Designing a nanobody against a Dokdonia response regulator receiver domain

An aspartate sat on a helix in the middle of this binding site, a negative charge beside an alanine and a pair of threonines. The target was a response regulator receiver domain-containing protein from Dokdonia, and the binder was a nanobody. All structures and binding outcomes here were computed, not measured.

Target sequence: MQGINRIVIAHRNQGIIDTITAHIALKYHITCKTTNDGFVALRNILKLGPELVIIEADLPYLNATDIIRCINKKGYTTKFIVITPDISIKLPCVSETKKVRTLPCHTQVIKTSYNPDNLNPLLELIDQIEIKQRKISY

Starting nanobody: QVQLVESGGGLVQAGGSLRLSCAASGSTISNYAIGWYRQAPGKQRELVAAITTNGRTLYADSVKGRFTLSRDNAKNTVYLQMNSLKPEDTAVYYCNVLENPEYWGQGTQVTVSS

The two are predicted to dock like this:
Amino acid sequence: MQGINRIVIAHRNQGIIDTITAHIALKYHITCKTTNDGFVALRNILKLGPELVIIEADLPYLNATDIIRCINKKGYTTKFIVITPDISIKLPCVSETKKVRTLPCHTQVIKTSYNPDNLNPLLELIDQIEIKQRKISY
Amino acid sequence: QVQLVESGGGLVQAGGSLRLSCAASGSTISNYAIGWYRQAPGKQRELVAAITTNGRTLYADSVKGRFTLSRDNAKNTVYLQMNSLKPEDTAVYYCNVLENPEYWGQGTQVTVSS
Repeated sequence: MQGINRIVIAHRNQGIIDTITAHIALKYHITCKTTNDGFVALRNILKLGPELVIIEADLPYLNATDIIRCINKKGYTTKFIVITPDISIKLPCVSETKKVRTLPCHTQVIKTSYNPDNLNPLLELIDQIEIKQRKISY
Repeated sequence: QVQLVESGGGLVQAGGSLRLSCAASGSTISNYAIGWYRQAPGKQRELVAAITTNGRTLYADSVKGRFTLSRDNAKNTVYLQMNSLKPEDTAVYYCNVLENPEYWGQGTQVTVSS
């Protein structure tokens, strides 16, 4: 298995995009594809085939729910980190109780809150995903 | 897209200092998050310092405390002050936008001799 080489970031807040992009580039030497709207986000995901998508829950045009459903239906194994002020929101393919589902989940979804004064929880989550991918790939 | 031109490289003794400049034309530099990257022979280009649109600076662990990034909006320029230079800092240095970079300049060579 390969580590993370392709990342898409989609968020309305440019400061968040700047900060996440810089941290990823500094630590992993990956240049991310970024956008501020959900329609462009979906197009980038389909064209690039990223291992990781970092996405705001509520984007213009298409929200994270719509995008995750589309990507999962196509059989992608893309991991999603969904940034939301309310971690109680319901999203497809979150690791919860395995009750009745209409579609199997090929993708993995993790929710996280955003704190503009402390991005460390988000960055630790990215680090954990990258560490797991690197260990699998060798 | 904003046009960026690197300058200020050279040959310097270990422990010395250099200041690199990243001058913008065609757009206002403060509208962009700007990164300084370096590429040593046989290695991947790596980001070493970044300044966000709102002025926050971030550094690679290998350069923290030695490199300082600043932005002068009046001169439409971002500077990288490099102090306590080491031979492992030898590389071609590039500046570019942090997000969706499409074009890379010629860069500026920094050579640190022992």

Residues are numbered sequentially along each chain, without an antibody numbering scheme. The aspartate was the target's Asp18, and the nanobody's three binding loops, CDR1, CDR2 and CDR3, gathered around it. Framework residues covered the helix farther along, while CDR3 also reached a strand at the target's Thr34. Each candidate was made from the best design so far, the parent, and compared with it.

1. R56F and P101Q: predicted binding deteriorated sharply versus the parent. In the binder, Arg56 of CDR2 had grazed the target's Thr19 and Leu119, and Pro101 of CDR3 had rested against its Thr31. The candidate could not be placed reliably on the target. Losing a flexible, charged side chain or a loop-stiffening proline could each have mattered, and the pair did not separate them.

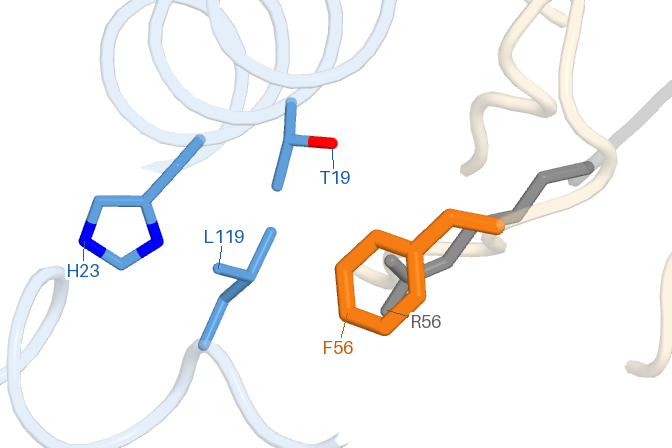
R56F near the target's Thr19, His23 and Leu119, with the old side chain gray, the new one orange and target residues blue. The close-ups each come from a single predicted structure, whose polar contacts are dashed; only those that persist from model to model count as bonds in the text.

2. The A33Q and Y59R variant looked like a much worse binder than the parent in the model. The binder's Ala33, in CDR1, had sat against the target's Asp18, while Tyr59 in CDR2 only brushed the target's Leu26. No dependable pose emerged. Glutamine may have been too long for the space beside Asp18, though the new arginine could also have been responsible.

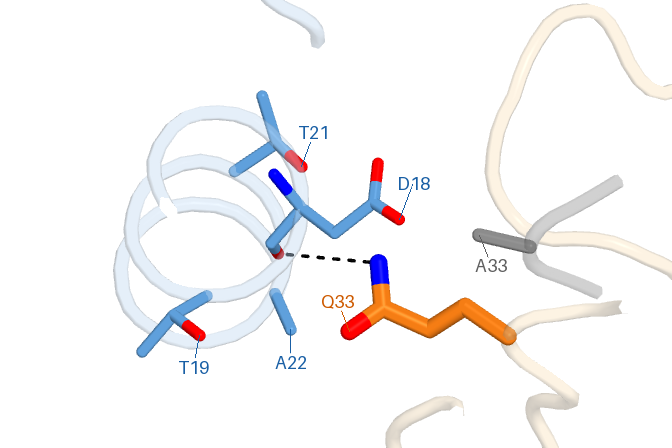
A33Q with the target's Asp18, Thr19, Thr21 and Ala22.

3. Per the model, L98P with N100K probably impaired recognition of the target severely. Both changes fell in CDR3, where Leu98 had lain against the target's Thr21 and Ala22 and Asn100 had hydrogen-bonded to its Thr34. The binding pose became uncertain. Proline restricts the backbone and lysine cannot reproduce an amide's hydrogen bonding, so either was a plausible cause.

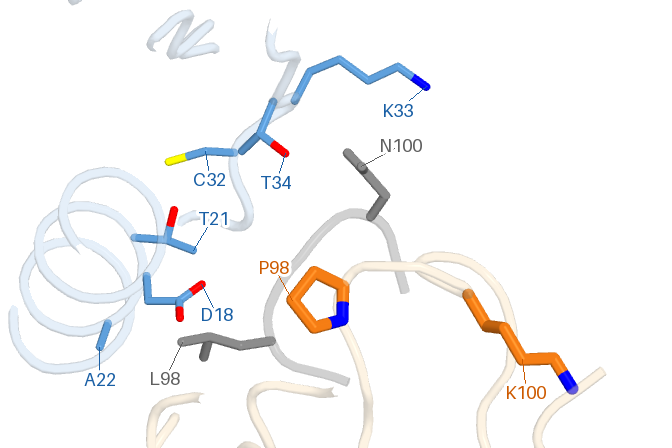
L98P and N100K laid onto the parent's pose, with the target's Asp18, Thr21, Ala22, Cys32, Lys33 and Thr34.

4. The computed verdict on N54D was greatly improved binding. Asn54 in CDR2 had made no lasting contact, and the aspartate only skimmed the target's Gly15. Nearby, the binder's Arg56 now settled against the target's Leu119. The new negative charge may have helped position that arginine or the loop, but the contacts did not fully explain so large a gain. This candidate became the parent.

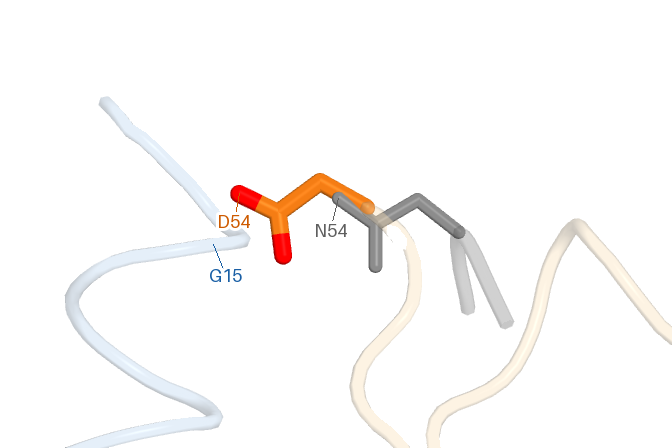
N54D beside the target's Gly15.

5. A33G: predicted binding improved over the parent. Removing the methyl group left this CDR1 position only lightly touching the target's Asp18. Elsewhere, the binder's Leu47 gained contact with Ala22, and its Glu99 leaned on Ile17 while giving up a hydrogen bond to Gln14. The binder's Asn100 also bonded to the backbone of Thr34. Glycine probably let the nanobody sit more comfortably around the helix, and it was carried forward with Asp54.

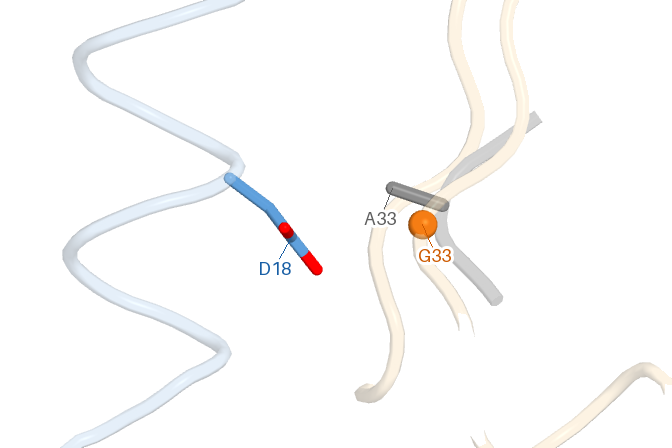
A33G next to the target's Asp18.

6. The D54S and N100K variant looked like a far worse binder than the parent in the prediction. Serine at binder position 54 skimmed the target's Gly15 just as aspartate had. Lys100, however, found no stable partner, where asparagine had nestled against the target's Thr34 and hydrogen-bonded to its side chain and backbone. That was the most visible loss, but the candidate also gave up the helpful Asp54, so the blame could have been shared.

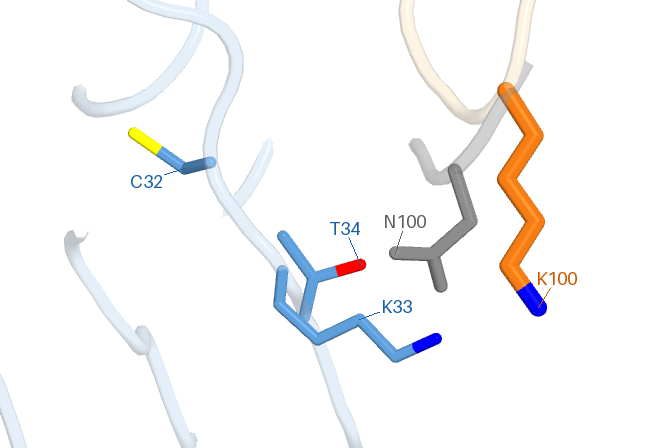
N100K with the target's Cys32, Lys33 and Thr34.

7. Per the model, T52L probably did heavy damage to recognition of the target. Thr52 in CDR2 had rested on the target's Asp18, and leucine touched both Asp18 and Thr19. Its neighbours rearranged: the binder's Leu47 and Leu58 lost the target's Ala22, and Arg56 left Leu119 for a hydrogen bond to Thr19. The larger, greasier side chain seemed to have pushed the binder off its fit, at a cost the new contacts did not repay.

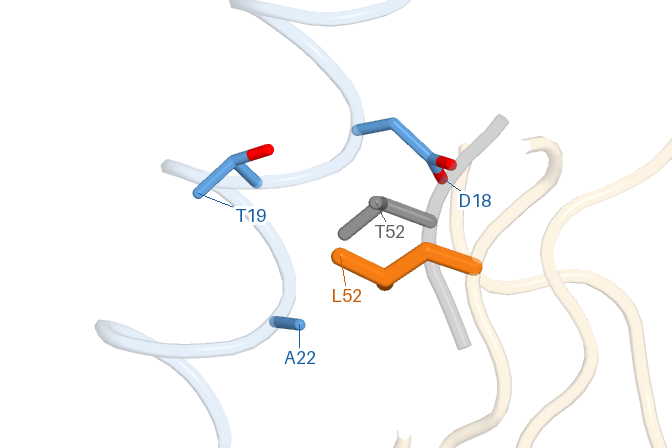
T52L with the target's Asp18, Thr19 and Ala22.

8. The verdict on A50F was greatly reduced predicted binding. Ala50 in CDR2 had made only glancing contact with the target's Ala22, and with phenylalanine there the model found no convincing complex. A light contact need not mean spare room, and the ring was probably too large to fit between the nanobody and the helix.

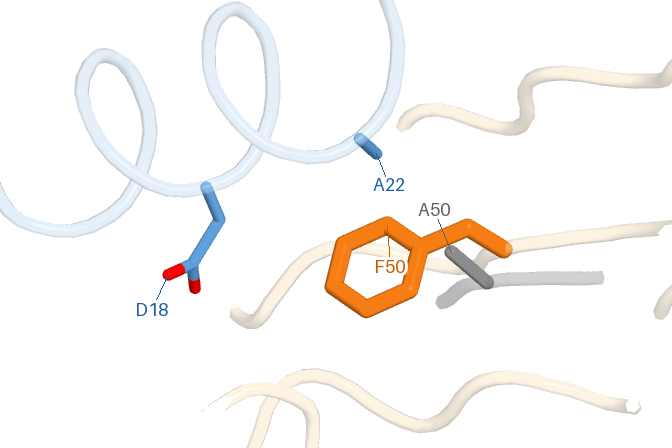
A50F with the target's Asp18 and Ala22.

9. G33I and L58F: computed binding fell far below the parent's. The binder's Gly33 had lain close to the target's Asp18, and Leu58 in CDR2 had covered its Ala22 and His23. No reliable pose remained. Both changes added bulk against the helix. Crowding at position 33 would fit the earlier preference for glycine over alanine, but neither change was isolated.

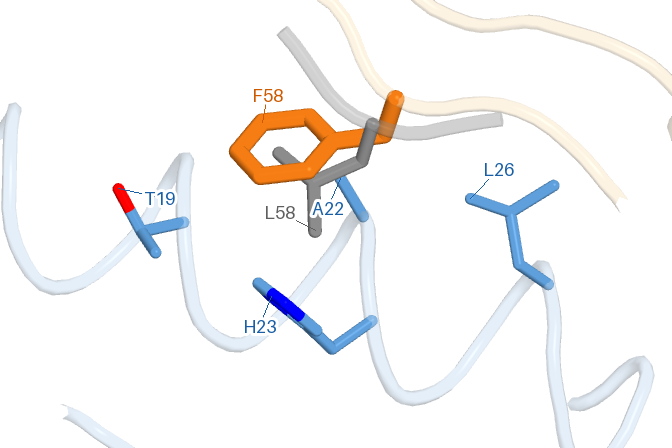
L58F with the target's Thr19, Ala22, His23 and Leu26.

10. The L58V variant looked, by prediction, like a much worse binder than the parent. Valine kept the target's His23 and touched Leu26, but no longer covered Ala22. The binder's Arg56 also slipped off Leu119, and its Asn100 lost its snug fit against Thr34. Valine is hydrophobic too, but shorter and branched nearer the backbone, which suggested that this spot depended on leucine's particular shape.

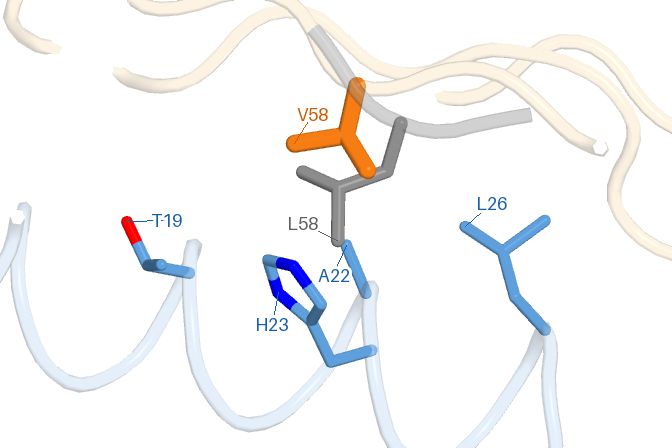
L58V with the target's Thr19, Ala22, His23 and Leu26.

11. Per the model, A50L with T52V probably weakened recognition of the target a great deal. These CDR2 positions had faced the target's Ala22 and Asp18, respectively, and the candidate had no trustworthy pose. Leucine may have crowded position 50, as phenylalanine seemed to. Valine kept threonine's shape but removed a hydroxyl beside a charged residue, so it could not be cleared either.

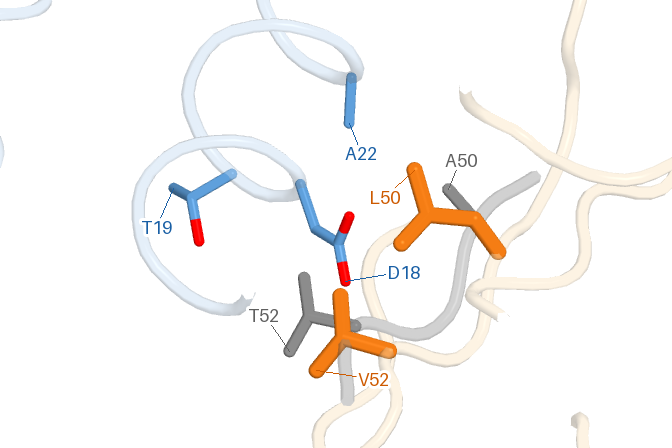
T52V and A50L with the target's Asp18, Thr19 and Ala22.

12. The model's verdict on R56T was sharply reduced binding. The binder's Arg56 had lain against the target's Leu119, whereas threonine held no consistent contact. The binder's Leu58 also came away from Ala22. Arginine's long carbon chain can pack against a hydrophobic residue, and threonine was probably too short to bridge the gap.

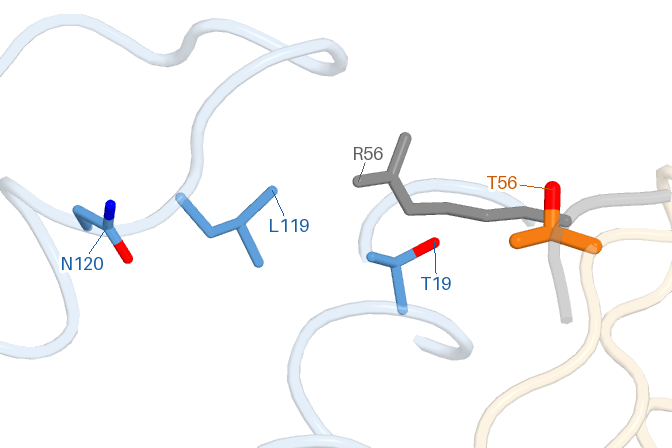
R56T with the target's Thr19, Leu119 and Asn120.

13. G55S and E99Q: predicted binding improved over the parent. Position 55 in CDR2 had no persistent target contact as either glycine or serine. In CDR3, Glu99 had leaned on the target's Ile17 while holding a negative charge close to Asp18. Glutamine kept the Ile17 contact and hydrogen-bonded to the target's Gln14, Asp18 and Thr34. Replacing repulsion with a neutral hydrogen-bond donor was the likelier explanation, although Ser55 might have contributed. Both changes passed into the new parent.

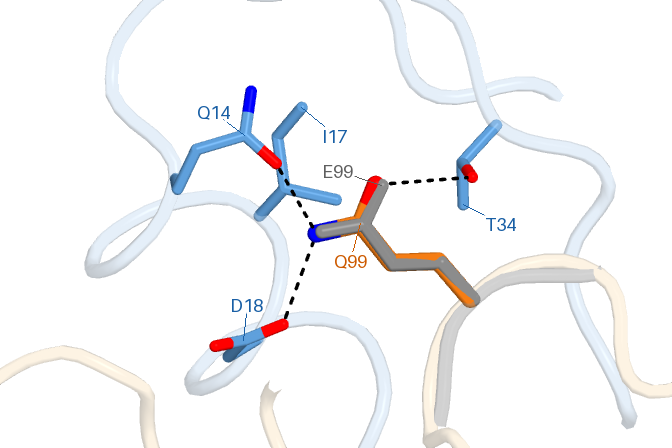
E99Q with the target's Gln14, Ile17, Asp18 and Thr34.

14. The N100I variant looked like a worse binder than the parent in the model. Isoleucine could not replace asparagine's hydrogen bonds to the target's Thr34 and merely brushed its Lys33. The binder also lost hydrogen bonds from Gly33 to Asp18 and from Gln99 to Gln14. Asn100 appeared to be a polar anchor that steadied contacts beyond its own.

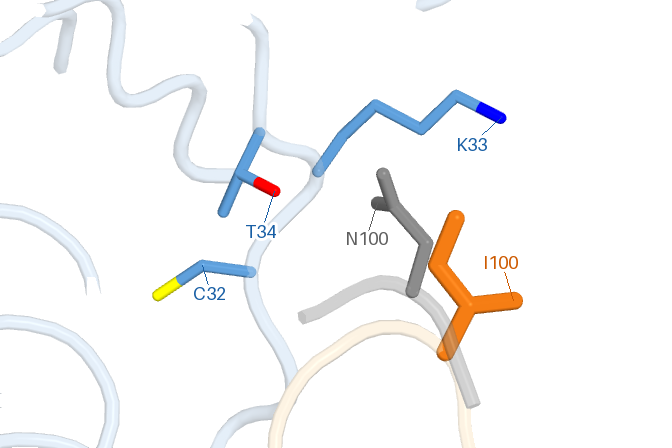
N100I with the target's Cys32, Lys33 and Thr34.

15. Per the model, A50S probably left recognition of the target intact. Like alanine, serine at this binder position lightly touched the target's Ala22, and it also grazed Leu26. Set beside the bulkier substitutions, this suggested that small size mattered more here than polarity. With no clear gain, the parent kept Ala50.

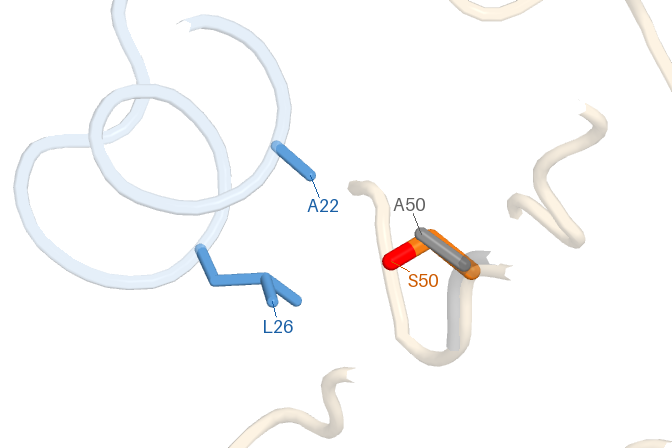
A50S with the target's Ala22 and Leu26.

The best design overall was candidate 13, carrying A33G, N54D, G55S and E99Q. It had a confidently modelled interface and was predicted to bind far better than the starting nanobody.

Final nanobody: QVQLVESGGGLVQAGGSLRLSCAASGSTISNYGIGWYRQAPGKQRELVAAITTDSRTLYADSVKGRFTLSRDNAKNTVYLQMNSLKPEDTAVYYCNVLQNPEYWGQGTQVTVSS

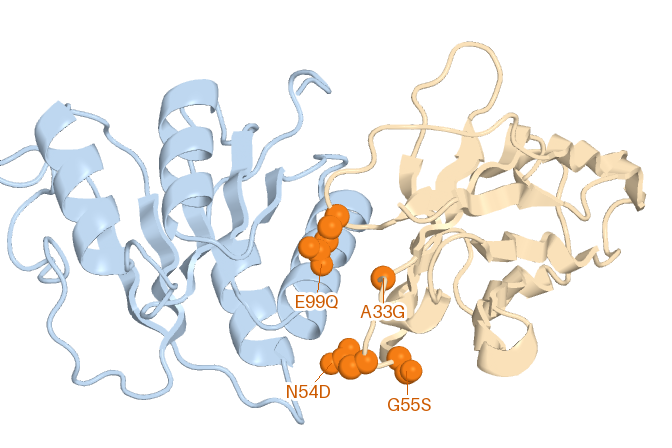
The whole final complex, with the target pale blue, the binder pale orange and side chains that differ from the start as orange spheres.

The predictions favored a close, polar fit around the target's Asp18. In the final binder, the Gly33 backbone and Thr53 hydrogen-bonded to it, Thr52 rested against it, and neutral Gln99 linked it with Gln14 and Thr34. Asn100 supplied an amide suited to the target's Thr34, with Pro101 lying on Thr31.

Along the helix, the model favored well-fitted hydrophobic cover from the binder's Leu58 over Ala22 and His23, alongside Leu47 and Leu98, which were never changed alone. At the edge it preferred a long Arg56, which reached the target's Leu119 and the backbone of Pro116. It also preferred aspartate to asparagine at binder position 54, despite little direct contact.

The predictions argued against added bulk at binder positions 33, 50 and 52, shorter side chains at 56 and 58, and loss of the amide at 100. A negative charge at 99, close to the target's Asp18, was probably best avoided too.